# Designing a minibinder for a bacterial DUF5678 domain-containing protein

Target sequence: MSVTAGSASQTIPKSYWQDEQWAFDHYPELVKRYGHRWVAVVNRRVIATSKSSVKAEEQARAKTGRQLPIAVVYVETSWRIYNENC

Starting binder: HLFHYRAMLIVPEDGPGAIRRAMLNVTLNGMRMFLRRDKDTGEPVLAVFYPDGRYEELRISEDEFDRIVRAIVERHDFDEAIALMLRLLAQ

Co-folded model of the target and the binder:
Amino acid sequence: MSVTAGSASQTIPKSYWQDEQWAFDHYPELVKRYGHRWVAVVNRRVIATSKSSVKAEEQARAKTGRQLPIAVVYVETSWRIYNENC
Amino acid sequence: HLFHYRAMLIVPEDGPGAIRRAMLNVTLNGMRMFLRRDKDTGEPVLAVFYPDGRYEELRISEDEFDRIVRAIVERHDFDEAIALMLRLLAQ
């Protein structure tokens, strides 16, 4: 099953956004390791990567057995990060 | 006081259109706000999880997306970006 971010709310579980948030929080590390590809994140870990978002999701699903939507994030080769905690 | 927030914007450094590929996460008063593009359509999306568990998703215009991202990139103004996001959610 493949689900895009931004789909109807009833099909996207909180675990999806928690895993996406983890990827976001660790983005510099992901860029160093994976660049130019989609990374599938399950339980706050990278489970699969691919140049295809569909394939990354399918590989992560096969490895984990997760039936709910899986967070898949595109990782750029270079980036600029702007932070603020207020 | 008023609000505490954590915000992070990731912008690719390469090539034209880097601003368009930006990703923004904001945590504010228990709300988690996500500014993204739909990976299938490319359309800008503002998604929000509220403290009570409600989820809201809003398709926004290219101009709205651009204004939010440029507030941070060009002016380092997270308050402006967050205010724009909150205004969109209130409409």
């Amino acid at each position: 099953m493949s689900v895009t971010a931004g789909s109807a709310s009833q099909t996207i579980p909180k675990s999806y956004w928690q895993d996406e948030q983890w990827a976001f929080d660790h983005y510099p590390e992901l860029v160093k390791r994976y660049g130019h590809r989609w990374v599938a994140v399950v339980n706050r870990r990278v489970i699969a990567t691919s140049k295809s978002s569909v394939k990354a999701e399918e590989q992560a699903r096969a490895k984990t057995g997760r039936q709910l939507p899986i967070a898949v994030v595109y990782v750029e080769t270079s980036w600029r990060i702007y932070n603020e905690n207020c | 006081h008023l609000f505490h927030y954590r915000a992070m914007l990731i912008v690719p450094e390469d090539g034209p259109g880097a601003i368009r590929r930006a990703m923004l996460n904001v945590t504010l008063n228990g709300m988690r706000m996500f500014l993204r593009r739909d990976k299938d359509t490319g359309e800008p999306v503002l998604a929000v999880f509220y403290p009570d568990g409600r989820y809201e998703e809003l398709r926004i215009s290219e101009d709205e997306f651009d204004r939010i991202v440029r507030a941070i990139v060009e002016r380092h103004d997270f308050d402006e970006a967050i205010a724009l996001m909150l205004r969109l959610l209130a409409q």

Every structure and binding outcome here is a computed prediction, and none has been measured.

## 1. V11D and D38Q

Binder Val11 pairs backbones with target Arg80 and rests against Tyr82, while binder Asp38 makes no steady contact. Do V11D and D38Q diminish binding?

Prediction: Yes, and the starting design remains the current lead. The candidate has no reliable pose, perhaps because aspartate suits neither a strand nor an aromatic neighbour.

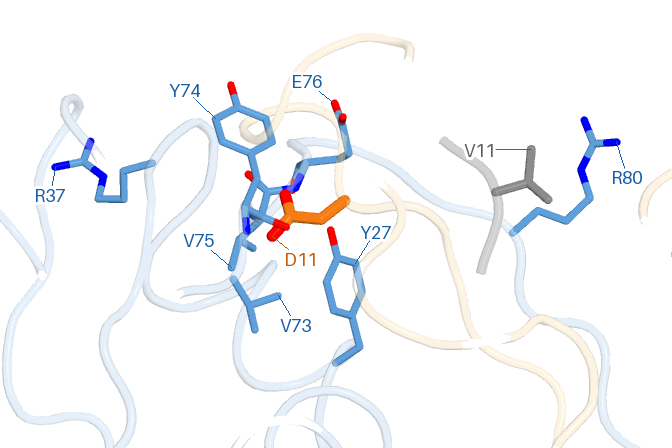
V11D overlaid on the earlier pose near target Arg80, with the old side chain gray, the new one orange and target residues blue. The close-ups each come from a single predicted structure, whose polar contacts are dashed; the description keeps to bonds found in a majority of the models.

## 2. L9A and Y55P

Binder Leu9 meets target Tyr82 through backbone and side chain, and binder Tyr55 touches target Ser9 and Trp17. Would L9A with Y55P strengthen binding?

Prediction: No, it stays about the same, and neither swap is kept. Ala9 preserves both Tyr82 contacts, suggesting that leucine's bulk is dispensable. Pro55 touches target Thr11 instead.

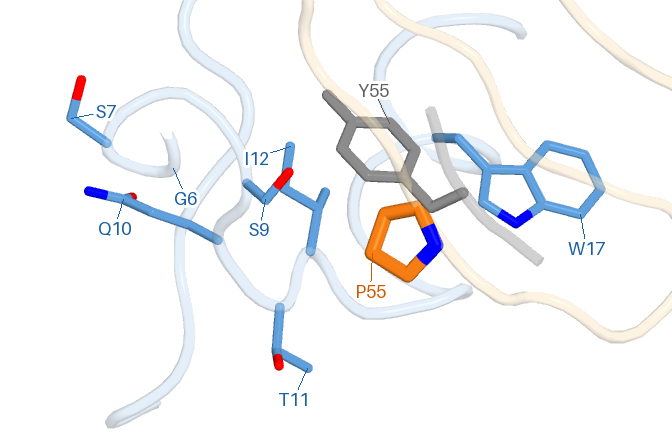
Y55P near target Ser9, Thr11 and Trp17.

## 3. L9A and F49R

Binder Phe49 lies against target Lys14 and Trp17. What should we expect from F49R alongside L9A, which shortens the leucine beside target Tyr82?

Prediction: Likely improved binding, making this the current lead. Ala9 still holds Tyr82, and Arg49 touches only Trp17. Arginine can stack favorably on tryptophan, though neither swap is tested alone.

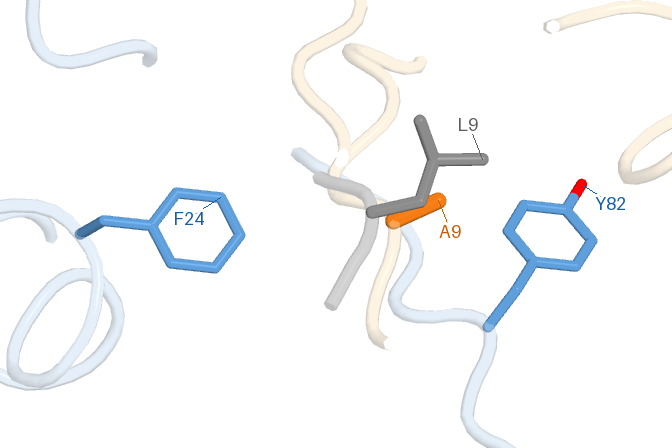
L9A beside target Phe24 and Tyr82.

## 4. I10M and N25R

Binder Ile10 nestles among target Phe24, Tyr27 and Trp79. Binder Asn25 touches Phe24 and hydrogen-bonds to target Gln21. Are I10M and N25R a gain or a loss?

Prediction: A loss, so both are dropped. No dependable complex emerges. The aromatic cluster may prefer branched isoleucine, or arginine may be too long for Asn25's place.

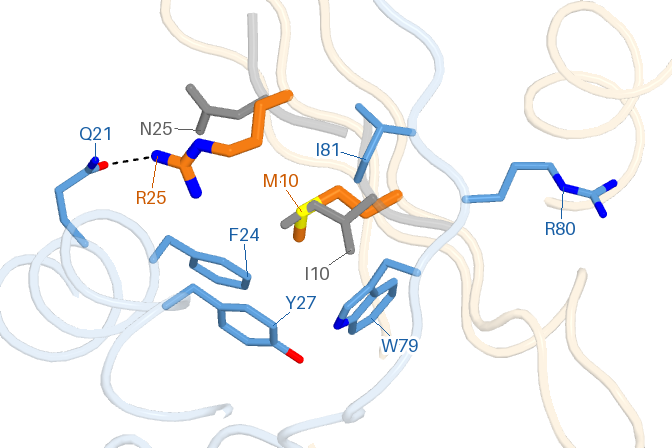
I10M and N25R near target Gln21, Phe24, Tyr27 and Trp79.

## 5. Y5W and K39P

Binder Tyr5 hydrogen-bonds to target Glu84 and pairs with Cys86. Binder Lys39 now touches target Trp38 and Val72 and forms a salt bridge with target Glu57. Is binding diminished by Y5W and K39P?

Prediction: Yes, and the lead stands. The pose is uncertain, plausibly because tryptophan lacks tyrosine's hydroxyl and proline lacks lysine's charge.

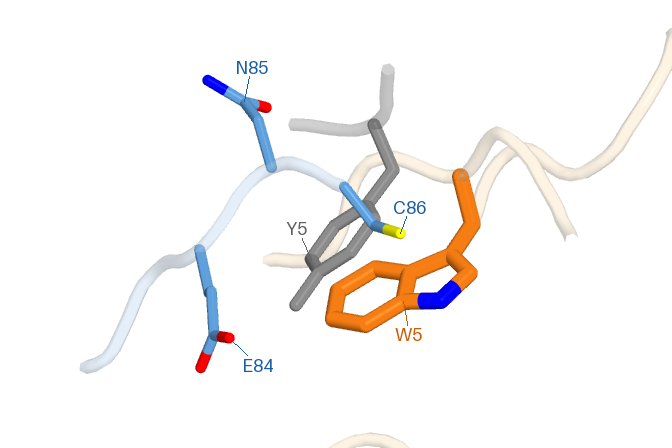
Y5W beside target Glu84, Asn85 and Cys86.

## 6. H4D and A9E

Binder His4 hydrogen-bonds to the backbone of target Cys86, and binder Ala9 pairs with target Tyr82. Would H4D and A9E make binding stronger?

Prediction: No, it weakens greatly, and both are discarded. No convincing pose remains. Position 9 accepts leucine and alanine, so a charge beside the ring may be unwelcome.

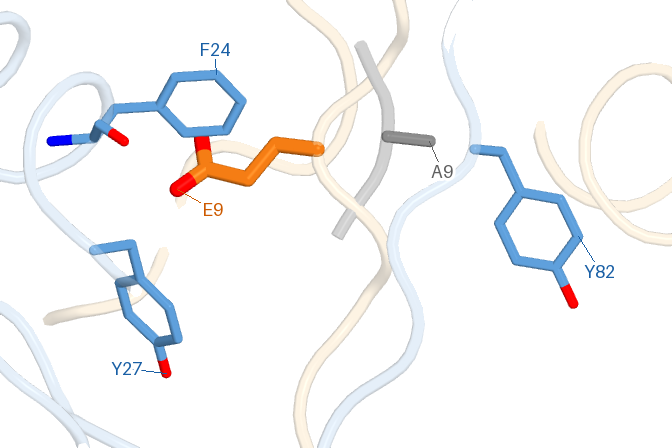
A9E overlaid on the earlier pose near target Phe24 and Tyr82.

## 7. A9D and P12Y

Binder Ala9 sits against target Tyr82, and binder Pro12 against target Glu76. How should A9D with P12Y compare with the current lead?

Prediction: Likely far weaker, so the lead is unchanged. The binder finds no settled position. A second acid at position 9 suggests a nonpolar preference, although Tyr12 could be responsible.

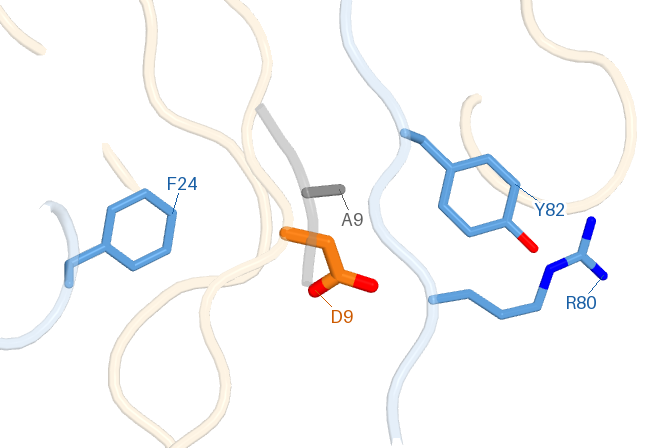
A9D overlaid on the earlier pose near target Arg80 and Tyr82.

## 8. P12I and Y55R

Binder Pro12 touches target Glu76, while binder Tyr55 now contacts target Ile12 and Trp17. Would P12I and Y55R help or hurt?

Prediction: They hurt badly and are set aside. The complex is unresolved. Both replacements of Pro12 accompany large losses, hinting that its rigid ring shapes the strand's end, but neither comes alone.

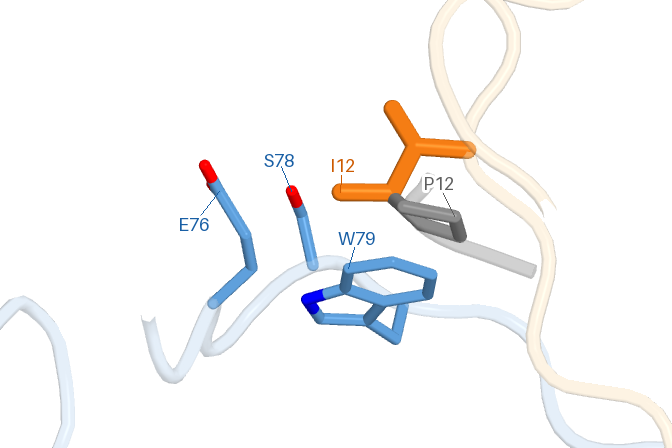
P12I near target Glu76, Ser78 and Trp79.

## 9. I10A and K39G

Binder Ile10 contacts target Phe24, Tyr27 and Trp79, and binder Lys39 reaches target Trp38, Val72 and Glu57. Does binding fall with I10A and K39G?

Prediction: Yes, sharply, and the lead holds. There is no trustworthy pose. Alanine probably underfills the aromatic cluster, and glycine offers neither packing nor charge.

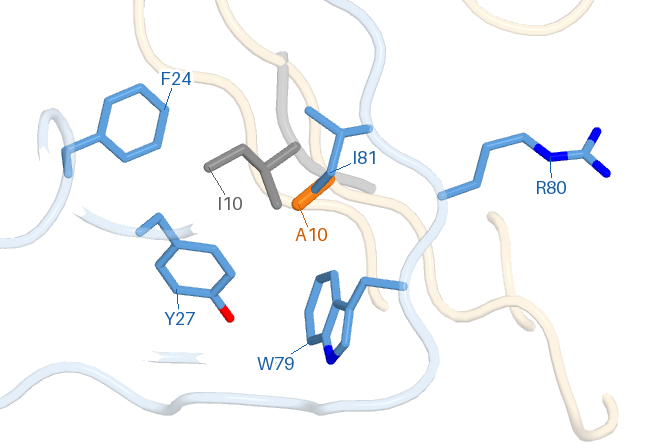
I10A among target Phe24, Tyr27 and Trp79.

## 10. R36N and E57A

Binder Arg36 forms a salt bridge with target Glu20, whereas the binder's own Glu57 has no lasting contact. With R36N and E57A, would binding strengthen?

Prediction: Yes, greatly, and this becomes the current lead. Asn36 only grazes Glu20, but Ala57 pairs backbones with target Gln10 and touches Ile12. Binder Phe34 gains contact with target Gln21, and binder Ala47 with Trp17, although binder Asp40 nears the like-charged target Glu57.

Alanine may let the target's N-terminal segment settle along the binder's fifth strand, though the credit cannot be divided between the swaps.

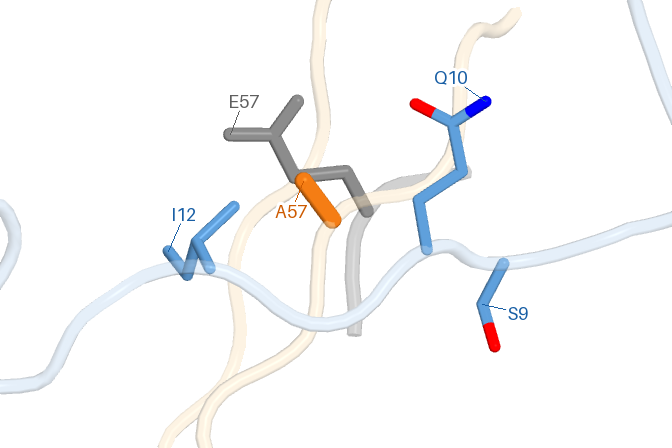
E57A beside target Ser9, Gln10 and Ile12.

## 11. F34M and R49Y

Binder Phe34 touches target Trp17, Glu20, Gln21 and Phe24, and binder Arg49 rests on Trp17. What outcome is expected for F34M with R49Y?

Prediction: Likely much weaker binding, so neither is adopted. Met34 retains only Trp17. Tyr49 keeps Trp17 and hydrogen-bonds to the backbone of target Ile12, but binder Tyr55 loses its own bond there, and binder Arg32 loses its salt bridge with target Asp25. Methionine probably covers this helix less well than a ring, and Tyr49 may compete with Tyr55.

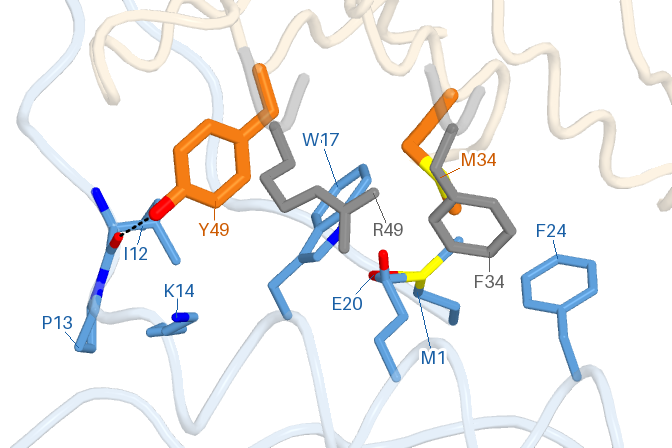
F34M and R49Y near target Ile12, Trp17, Glu20 and Phe24.

## 12. Y55M and E56R

Binder Tyr55 pairs with target Ile12 and touches Lys14 and Trp17. Binder Glu56 hydrogen-bonds to target Ser9 and touches Gln10. Do Y55M and E56R bring a gain or a loss?

Prediction: A large loss, leaving the lead in place. The candidate cannot be positioned reliably. Losing the ring and reversing a charge may loosen the target's N-terminal segment.

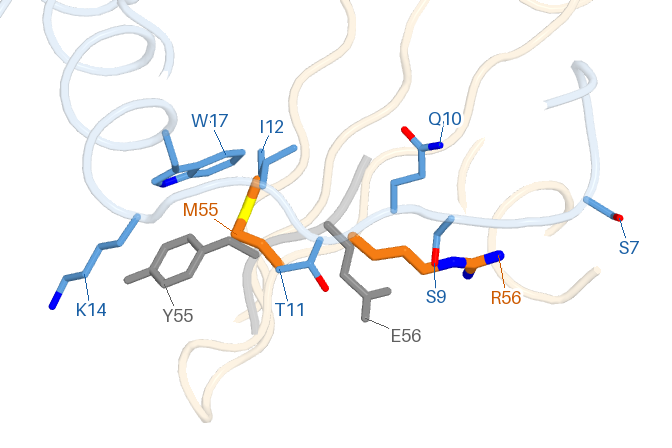
Y55M and E56R overlaid on the earlier pose near target Ser9, Ile12 and Trp17.

## 13. F34T and K39R

Binder Phe34 covers the target helix from Trp17 to Phe24, and binder Lys39 bridges to target Glu57. Is binding reduced by F34T and K39R?

Prediction: Yes, severely, and both are rejected. No clear pose forms. Arginine preserves the charge, so suspicion falls on the missing Phe34 ring, though arginine's shape may also fit poorly.

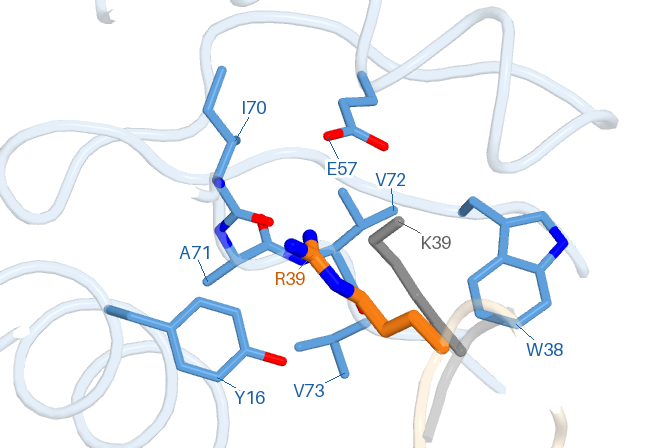
K39R overlaid on the earlier pose near target Trp38, Glu57 and Val72.

## 14. N25R and Y55P

Binder Asn25 hydrogen-bonds to target Gln21, and binder Tyr55 to the backbone of target Ile12. Would N25R with Y55P tighten binding?

Prediction: No, it becomes far weaker, and the lead stays. The pose is doubtful. Proline was tolerated in candidate 2, before the Ile12 pairing existed, and its missing backbone NH may matter now. However, N25R also accompanied an earlier loss.

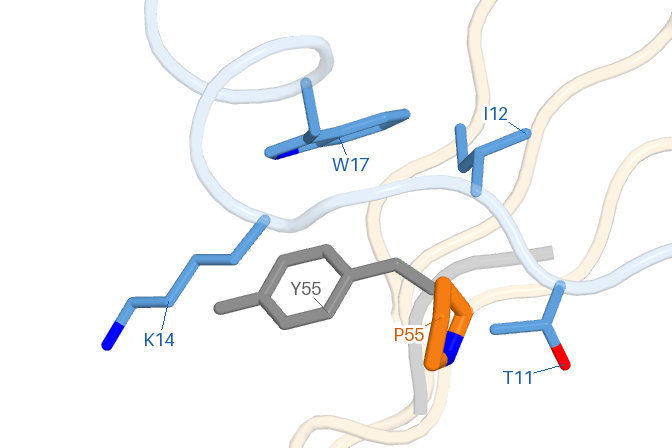
Y55P overlaid on the earlier pose near target Ile12 and Trp17.

## 15. N36Y and Y55E

Binder Asn36 just brushes target Glu20, while binder Tyr55 lies against target Ile12, Lys14 and Trp17. Where should N36Y with Y55E stand against the current lead?

Prediction: Likely far below it, so both are abandoned. No credible arrangement appears. Glutamate probably replaces the ring's packing poorly, even with Lys14 nearby, and Tyr36 may crowd the helix.

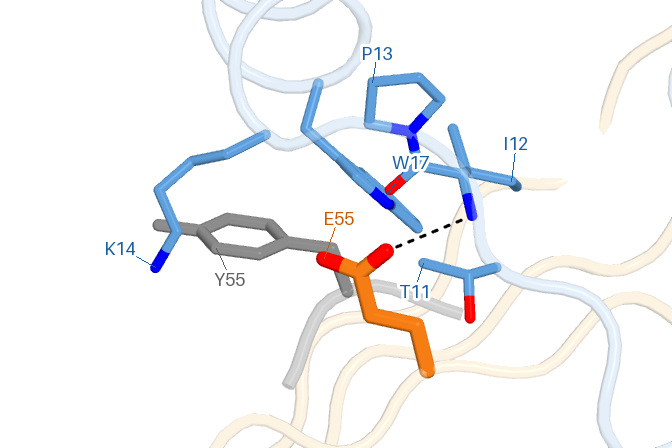
Y55E near target Ile12, Lys14 and Trp17.

## 16. H1K and K39H

Binder His1 touches target Cys86, and binder Lys39 contacts target Trp38, Val72 and Glu57. Would H1K and K39H be a gain or a loss?

Prediction: A large loss, and neither is retained. Lys1 scarcely reaches Cys86. His39 keeps Trp38 and Val72 but loses the salt bridge, probably because it is shorter and mostly neutral. Binder Glu56 and Leu58 also lose their packing against target Gln10 and Ala8, respectively, which the local changes do not explain.

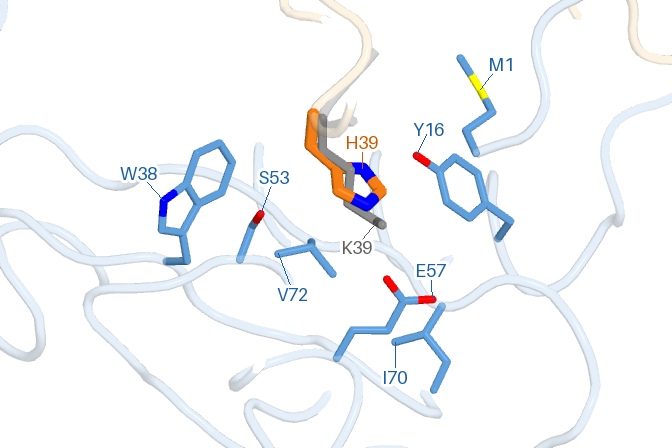
K39H near target Trp38, Glu57 and Val72.

## What this target wants

The best design is candidate 10, carrying L9A, R36N, F49R and E57A. It is predicted to bind far better than the starting design.

Final binder: HLFHYRAMAIVPEDGPGAIRRAMLNVTLNGMRMFLNRDKDTGEPVLAVRYPDGRYEALRISEDEFDRIVRAIVERHDFDEAIALMLRLLAQ

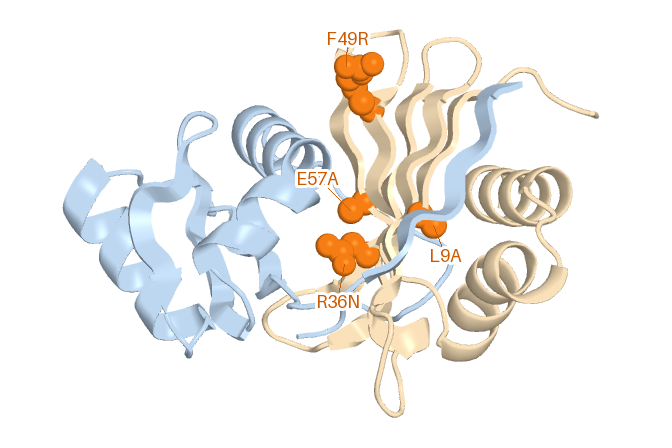
The final complex, with the target pale blue, the binder pale orange and the changed side chains as orange spheres.

The predictions favor backbone pairing along two binder strands. The first runs beside target Ser78 to Cys86 and suits Tyr5, a nonpolar residue at 9, branched Ile10 and Val11, and Pro12. The other holds the target's N-terminal segment through aromatic Tyr55, hydrogen-bonding Glu56 and small Ala57.

Across the target helix bearing Trp17, Gln21 and Phe24, they favor binder Phe34's ring, Arg49 and a short polar Asn25. Binder Lys39 supplies both packing and a positive charge for target Glu57, while the salt bridge from binder Arg36 appears dispensable.

They disfavor acids at binder positions 9 and 11, arginine at 25, and replacing Ile10, Pro12, Phe34, Lys39 or, once it pairs with target Ile12, Tyr55. Because every swap comes with a partner, each of these preferences remains an inference.